# A minibinder against a SpoIIAA-like protein from Pontibacter

Target sequence: MKSPPYFKLSYNPAQDFISSRWLRVGNSAEYRQALVDTCKQLHKSNAMGWLVDFSRMTSPDMRDQNWTLDLLTQSLPHTKLRKLAVVLPDDLFLEVAVERVRDGLLNVSNINLQIAQFSDSSAAKHWLVSDNDPCEGLFRNAS

Starting binder sequence: MSEEEREEEIRMLERFLRFLESQLNYLKEEFAEAPPSPHEIRSYNRLFSKYDRVLEKLKEAERQQ

Structure prediction before any mutation:
Amino acid sequence: MKSPPYFKLSYNPAQDFISSRWLRVGNSAEYRQALVDTCKQLHKSNAMGWLVDFSRMTSPDMRDQNWTLDLLTQSLPHTKLRKLAVVLPDDLFLEVAVERVRDGLLNVSNINLQIAQFSDSSAAKHWLVSDNDPCEGLFRNAS
Amino acid sequence: MSEEEREEEIRMLERFLRFLESQLNYLKEEFAEAPPSPHEIRSYNRLFSKYDRVLEKLKEAERQQ
């Protein structure tokens, strides 16, 4: 299947992470399909890291936020994912949506995941490939 | 800061407050249908704290006009 024009999904086997990036804002159907495809790749690849780049995205509405949390809660326990790095633009509305979904995921008992947020994809990649660096300079939303 | 820049900041803060208020109301309606878990209460309280902080920023911006 060819990649859609709004979303790029790839696997880095050498560093063991899935990279997903929005190329433009998608509508609800595009948003949901992209996340379903990502979960399929996380399962297929057994990747332990996921870099999601929201630099070109705006906040999903409350229904899509709830749907996202439900999807990830059902899907992630069946993957090997341990670290999720989120690249966020300076967008207050998107930040609220990301924080809400993050907080929900970190409260699910059968998911063991560290989530960190970054303004820069280079910093996000560095954290993903590190061996759980004890430095506390990163975002404190993984516990 | 120019008056035009201050007025635009006020409009942005008002828009963001309306957005946060709509999120809080959505959650309150969900809680009325099913009692919230401790996690959902914490999430609500964090969102409400953000609302309060943005409201204080708006009040400060309005005082400087």

The site on this SpoIIAA-like protein is largely helical, and the 65-residue binder meets it with two helices. Helix 1 covers a hydrophobic patch made of target Leu92, Phe93 and Val96, then continues past target Met62 to Asn66. Helix 2 faces a more polar stretch that includes target Glu99, Asp103 and Asn107. All structures and outcomes described here are computed predictions for the interface, not measurements.

## Gln23 to Val

Changing binder Gln23 to Val reduces predicted binding. The glutamine, in helix 1, rests against target Met62, whereas the valine design cannot be placed reliably on the target. A short, branched side chain may fit this spot poorly, and the starting design remains the running best.

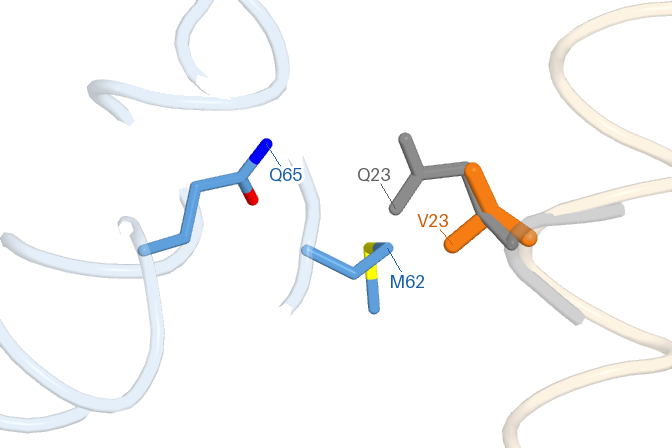
Binder Gln23 to Val beside target Met62 and Gln65, with the old side chain gray, the new one orange and target residues blue. These views use one predicted model apiece and draw its polar contacts as dashes; a bond that most other predictions lack is treated as absent in the text.

## Tyr26 to Phe

With Phe in place of binder Tyr26, the design ranks better and becomes the running best. The tyrosine lies against target Met62, and the phenylalanine keeps that contact while also reaching target Arg63. Removing the hydroxyl probably lets the ring settle against the methionine and the nonpolar stem of the arginine.

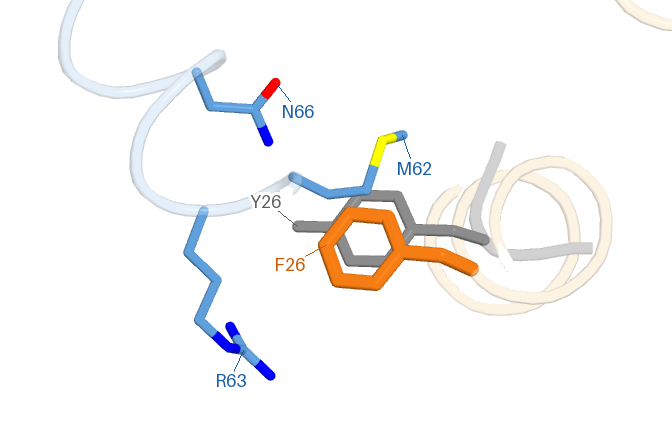
Binder Tyr26 to Phe, with target Met62, Arg63 and Asn66.

## Gln23 to Phe

Substituting Phe for binder Gln23 is predicted to diminish binding sharply. Glutamine contacts target Met62, but with phenylalanine the model finds no dependable arrangement of the complex. Since valine also does poorly, hydrophobicity alone seems not to serve this position, and the ring may be too bulky as well.

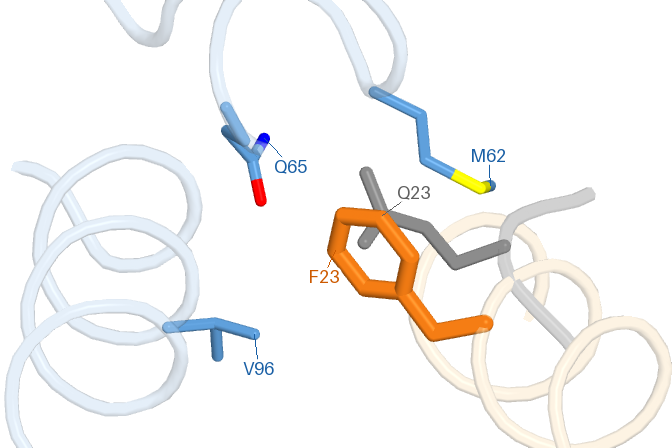
Binder Gln23 to Phe, with target Met62, Gln65 and Val96.

## Phe16 to Tyr

The design carrying binder Phe16 to Tyr ranks far worse than the running best. Phe16 sits in helix 1 against target Leu92, Phe93 and Val96, and the tyrosine version has no trustworthy placement. A likely reason is the cost of burying a hydroxyl among side chains that cannot hydrogen-bond to it.

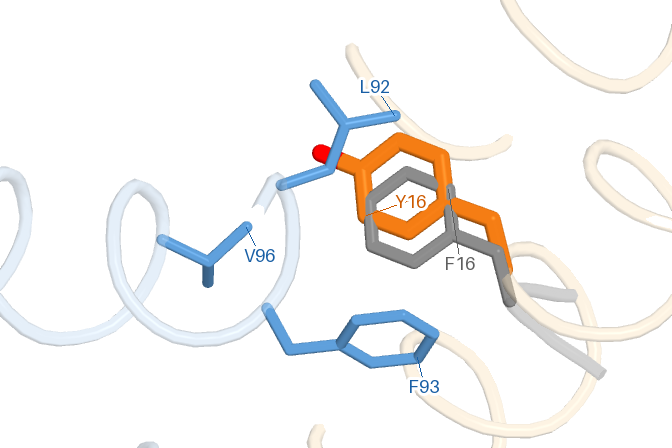
Binder Phe16 to Tyr, with target Leu92, Phe93 and Val96.

## Glu30 to Tyr, His39 to Leu and Arg42 to His

Changing binder Glu30 to Tyr, His39 to Leu and Arg42 to His greatly reduces predicted binding. In the running best, Glu30 hydrogen-bonds to target Asn66, His39 lies against target Asp103, Gly104 and Asn107, and Arg42 only grazes that last residue. The new complex is too uncertain to interpret. Disturbing these mostly polar contacts could explain the drop, but no single substitution can be blamed.

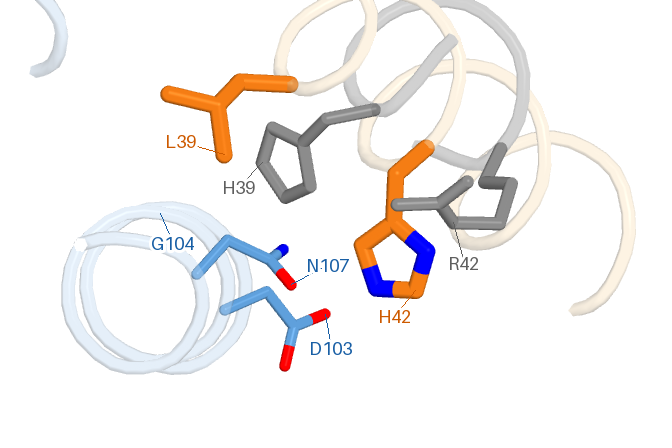
Binder His39 to Leu and Arg42 to His, with target Asp103, Gly104 and Asn107.

## Phe19 to Leu, Phe26 to Ile and Glu30 to Lys

A binder with Phe19 to Leu, Phe26 to Ile and Glu30 to Lys is far less likely to bind, by the model. Beforehand, Phe19 covers target Phe93 and Val96, Phe26 meets target Met62 and Arg63, and Glu30 bonds to target Asn66. Afterwards no clear binding mode emerges. Helix 1 loses aromatic surface and has a charge reversed at the same time, so the effects cannot be separated.

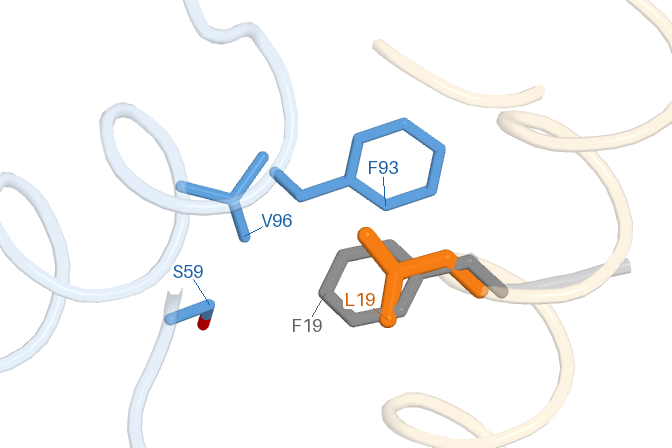
Binder Phe19 to Leu, laid onto the earlier design's pose, with target Ser59, Phe93 and Val96.

## Arg46 to Lys

Replacing binder Arg46 with Lys improves predicted binding, and the substitution is carried forward. The arginine, in helix 2, forms a salt bridge with target Asp103. Lysine pairs with both Asp103 and Glu99 of the target and also rests against the glutamate. Sharing its compact charge between these acids appears to outweigh the nearby positive charge of target Arg102.

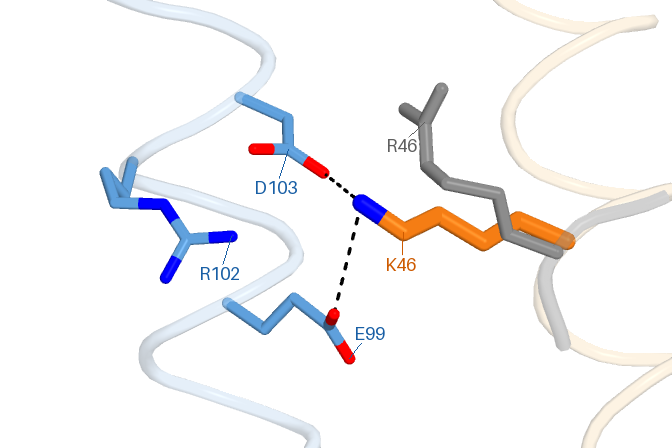
Binder Arg46 to Lys, with target Glu99, Arg102 and Asp103.

## Met12 to Ser

Binder Met12 to Ser underperforms the running best in silico. Neither residue holds a steady contact with the target in these designs, so contacts do not explain the loss. Serine's weaker tendency to form a helix is one possible cause.

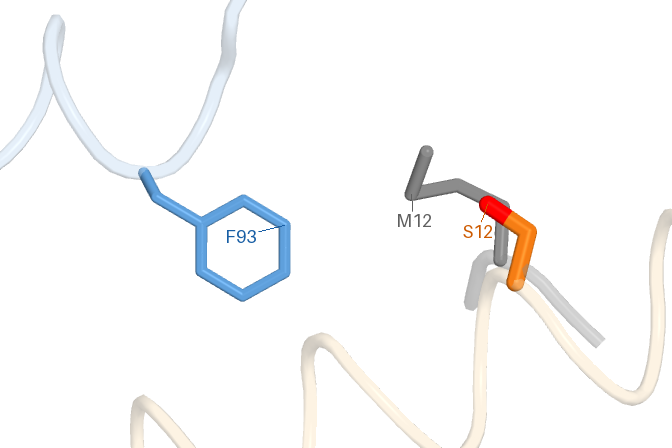
Binder Met12 to Ser, with target Phe93.

## Met12 to Leu

Binder Met12 to Leu is predicted to boost binding and joins the running best. The methionine, which touches target Leu92 in the starting design, has no lasting contact by this stage, while leucine nestles against target Leu92 and Phe93. A hydrophobic, helix-friendly side chain that is less flexible than methionine plausibly extends coverage of the patch, which serine cannot do.

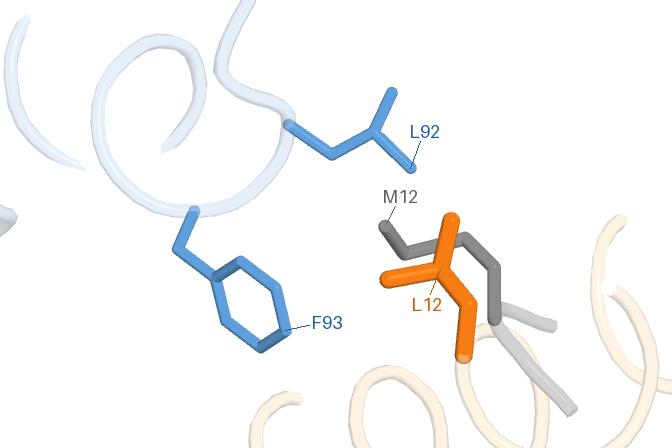
Binder Met12 to Leu, with target Leu92 and Phe93.

## Gln23 to Asn

Shortening binder Gln23 to Asn leaves predicted binding essentially unchanged, and the running best stays as it is. Both amides lie against target Met62. Set beside the valine and phenylalanine results, this suggests that the position prefers a modestly sized polar side chain, with some latitude in length.

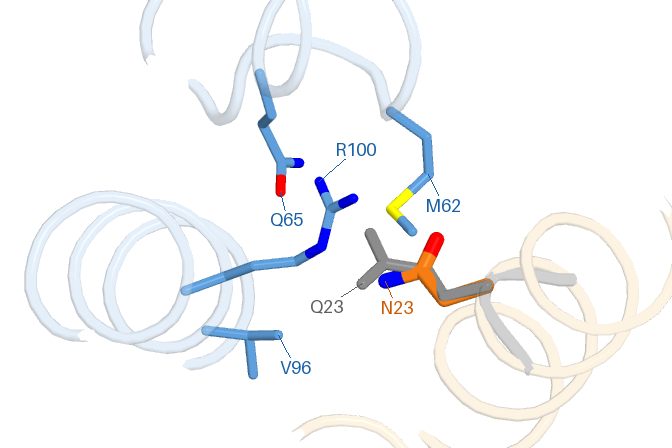
Binder Gln23 to Asn, with target Met62, Gln65, Val96 and Arg100.

## His39 to Ser

When binder His39 becomes Ser, the design ranks worse. Histidine reaches from helix 2 to target Asp103 and Asn107, whereas serine merely brushes the asparagine. Serine is still polar, but it is probably too short to fill the space that the ring occupies.

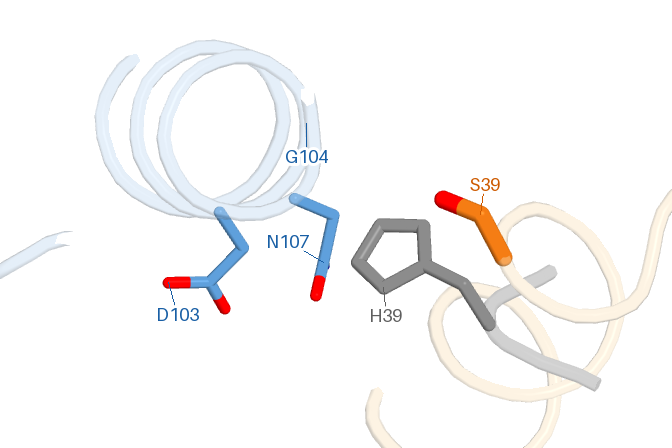
Binder His39 to Ser, with target Asp103, Gly104 and Asn107.

## Arg15 to Tyr, Glu30 to Met and Lys46 to Arg

Together, binder Arg15 to Tyr, Glu30 to Met and Lys46 to Arg reduce predicted binding by a wide margin. The original residues supply, respectively, packing against target Phe93, a hydrogen bond to target Asn66, and salt bridges to target Glu99 and Asp103. The model cannot settle on a placement for the variant. Arginine has already ranked below lysine at position 46 and may contribute, though its share is unknown.

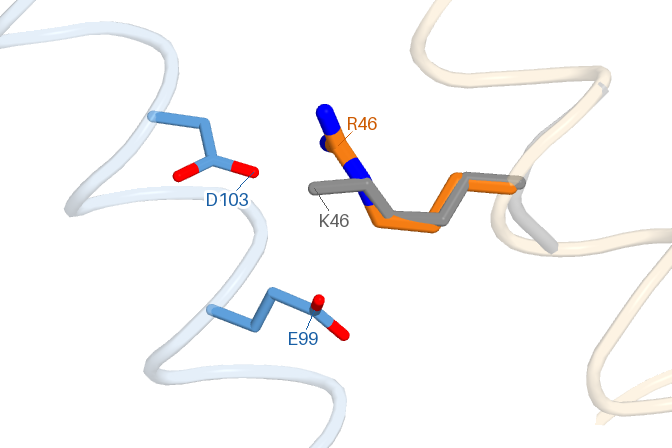
Binder Lys46 to Arg, laid onto the earlier design's pose, with target Glu99 and Asp103.

## Gln23 to Asn, Glu40 to Asn and Arg42 to Leu

The design combining binder Gln23 to Asn, Glu40 to Asn and Arg42 to Leu outperforms the running best in silico, and all three substitutions are kept. Asn23 preserves the contact with target Met62. Asn40 hydrogen-bonds to target Arg100, where the glutamate had no stable partner, and Leu42 leans on target Asp103, where the arginine only skimmed target Asn107.

Binder His39 also changes partners, leaving target Asn107 to lie against Arg100 and Gly104 and to hydrogen-bond to the Arg100 backbone. Because Asn23 alone is neutral, the gain probably comes from a better seating of helix 2, but it cannot be divided between positions 40 and 42.

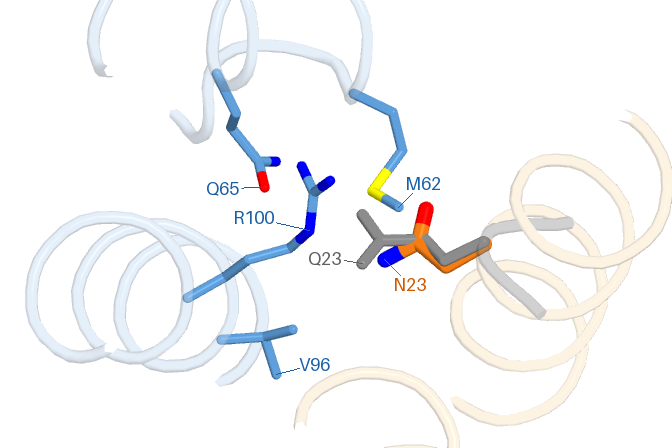
Binder Gln23 to Asn, with target Met62, Gln65, Val96 and Arg100.

## Leu47 to His

Predicted binding is about the same after binder Leu47 to His, so the running best retains leucine. This helix 2 residue hardly reaches target Val96 as leucine and makes fuller contact as histidine. The benefit may be offset by bringing a polar ring up to a nonpolar side chain.

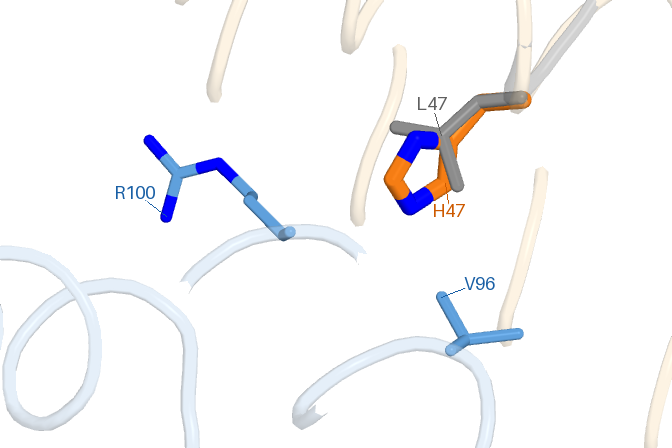
Binder Leu47 to His, with target Val96 and Arg100.

## Asp52 to Asn

Binder Asp52 to Asn ranks about level with the running best and is not adopted. Neither side chain engages the target consistently, which fits the lack of effect from removing this helix 2 charge.

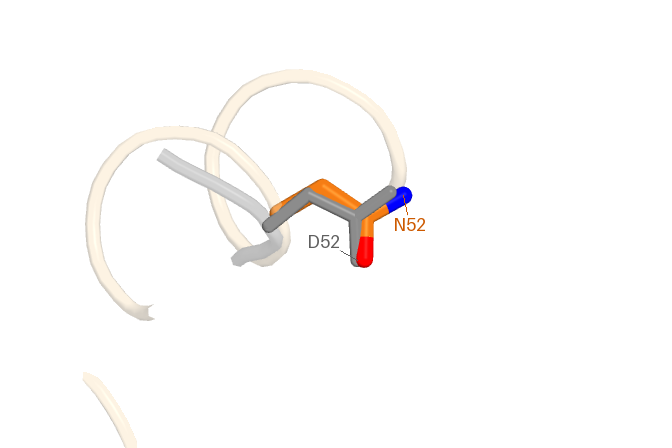
Binder Asp52 to Asn, with no target residue close enough to be drawn.

## Phe26 to Val

Exchanging binder Phe26 for Val makes the design less likely to bind, by the model. Valine still touches target Met62 but no longer reaches Arg63, and the hydrogen bond from binder Glu30 to target Asn66 disappears too. The ring thus seems to provide its own packing and to support the polar contact a helical turn away.

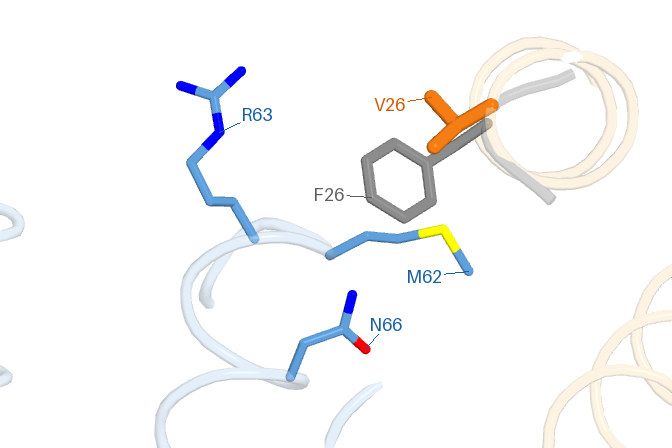
Binder Phe26 to Val, with target Met62, Arg63 and Asn66.

## Phe16 to Lys

Putting Lys in place of binder Phe16 is predicted to diminish binding severely. Lysine stays against target Leu92 and Phe93 but loses Val96. Binder Leu12 and Arg15 also come away from the patch, while binder Leu20 picks up target Leu92 and binder Leu47 picks up target Val96, without making up the loss. As with tyrosine, a polar group here appears to unsettle the hydrophobic packing.

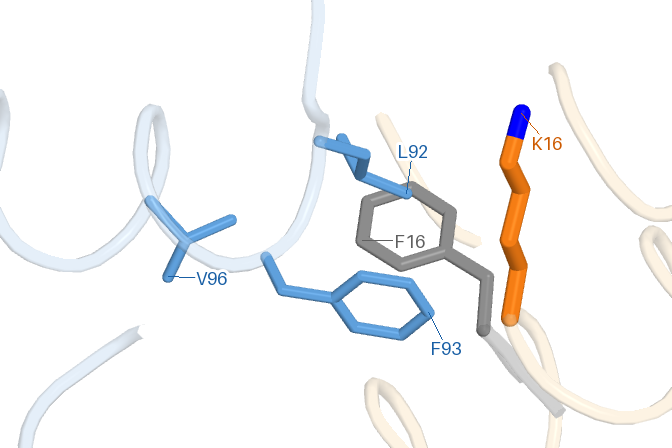
Binder Phe16 to Lys, with target Leu92, Phe93 and Val96.

## Phe26 to Val, Leu47 to Phe and Lys50 to Val

With binder Phe26 to Val, Leu47 to Phe and Lys50 to Val, the design underperforms heavily in silico. In the running best, Phe26 covers target Met62 and Arg63, Leu47 just reaches target Val96, and Lys50 lies along that valine while forming a salt bridge with target Glu99. The variant yields no credible bound geometry. Val26 alone costs less, which suggests that one or both helix 2 substitutions add to the damage.

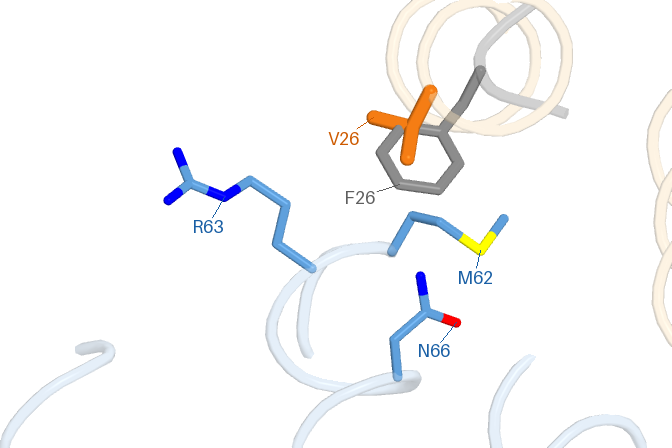
Binder Phe26 to Val, shown with target Met62, Arg63 and Asn66.

## Ser43 to Thr

Changing binder Ser43 to Thr makes little difference to predicted binding, and serine stays. Serine both touches and hydrogen-bonds to target Arg100, while threonine keeps only the packing. Either that bond contributes little or the added methyl group compensates for it.

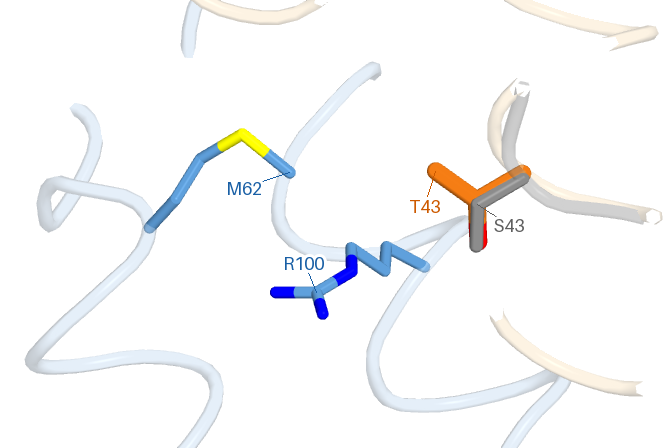
Binder Ser43 to Thr, with target Met62 and Arg100.

## The final design

The best design overall carries Met12 to Leu, Gln23 to Asn, Tyr26 to Phe, Glu40 to Asn, Arg42 to Leu and Arg46 to Lys. It ranks far better than the starting binder, and its interface is predicted with confidence.

Final binder sequence: MSEEEREEEIRLLERFLRFLESNLNFLKEEFAEAPPSPHNILSYNKLFSKYDRVLEKLKEAERQQ

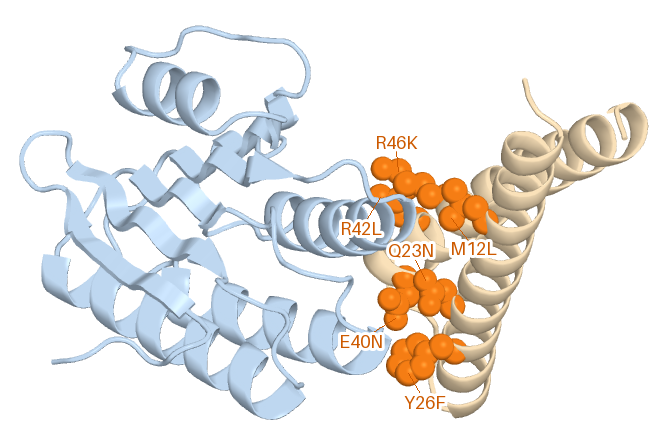
The whole final complex, with the target pale blue, the binder pale orange and the side chains that differ from the start as orange spheres.

## What this target wants from a binder

On helix 1, the predictions favor nonpolar cover for target Leu92, Phe93 and Val96, supplied by binder Leu12, Phe16 and Phe19, with Arg15 alongside. Position 16 is especially sensitive, tolerating neither an added hydroxyl nor a lysine. Around target Met62, they favor phenylalanine at binder position 26 over tyrosine or valine, and an amide at position 23 over valine or phenylalanine. Binder Glu30 bonds to target Asn66 and seems prudent to keep, although it is only ever replaced alongside other residues.

On helix 2, the predictions favor lysine at binder position 46, bridging target Glu99 and Asp103, and histidine over serine at position 39. The best design also has binder Lys50 paired with target Glu99, Asn40 bonded to target Arg100 and Leu42 against target Asp103, though none of these is tested alone. Binder positions 43, 47 and 52 accept the single substitutions tried, without gain. The changes to avoid, by the model, are polar groups in the middle of the hydrophobic patch, hydrophobic replacements at binder position 23, and small side chains at binder positions 12, 26 and 39.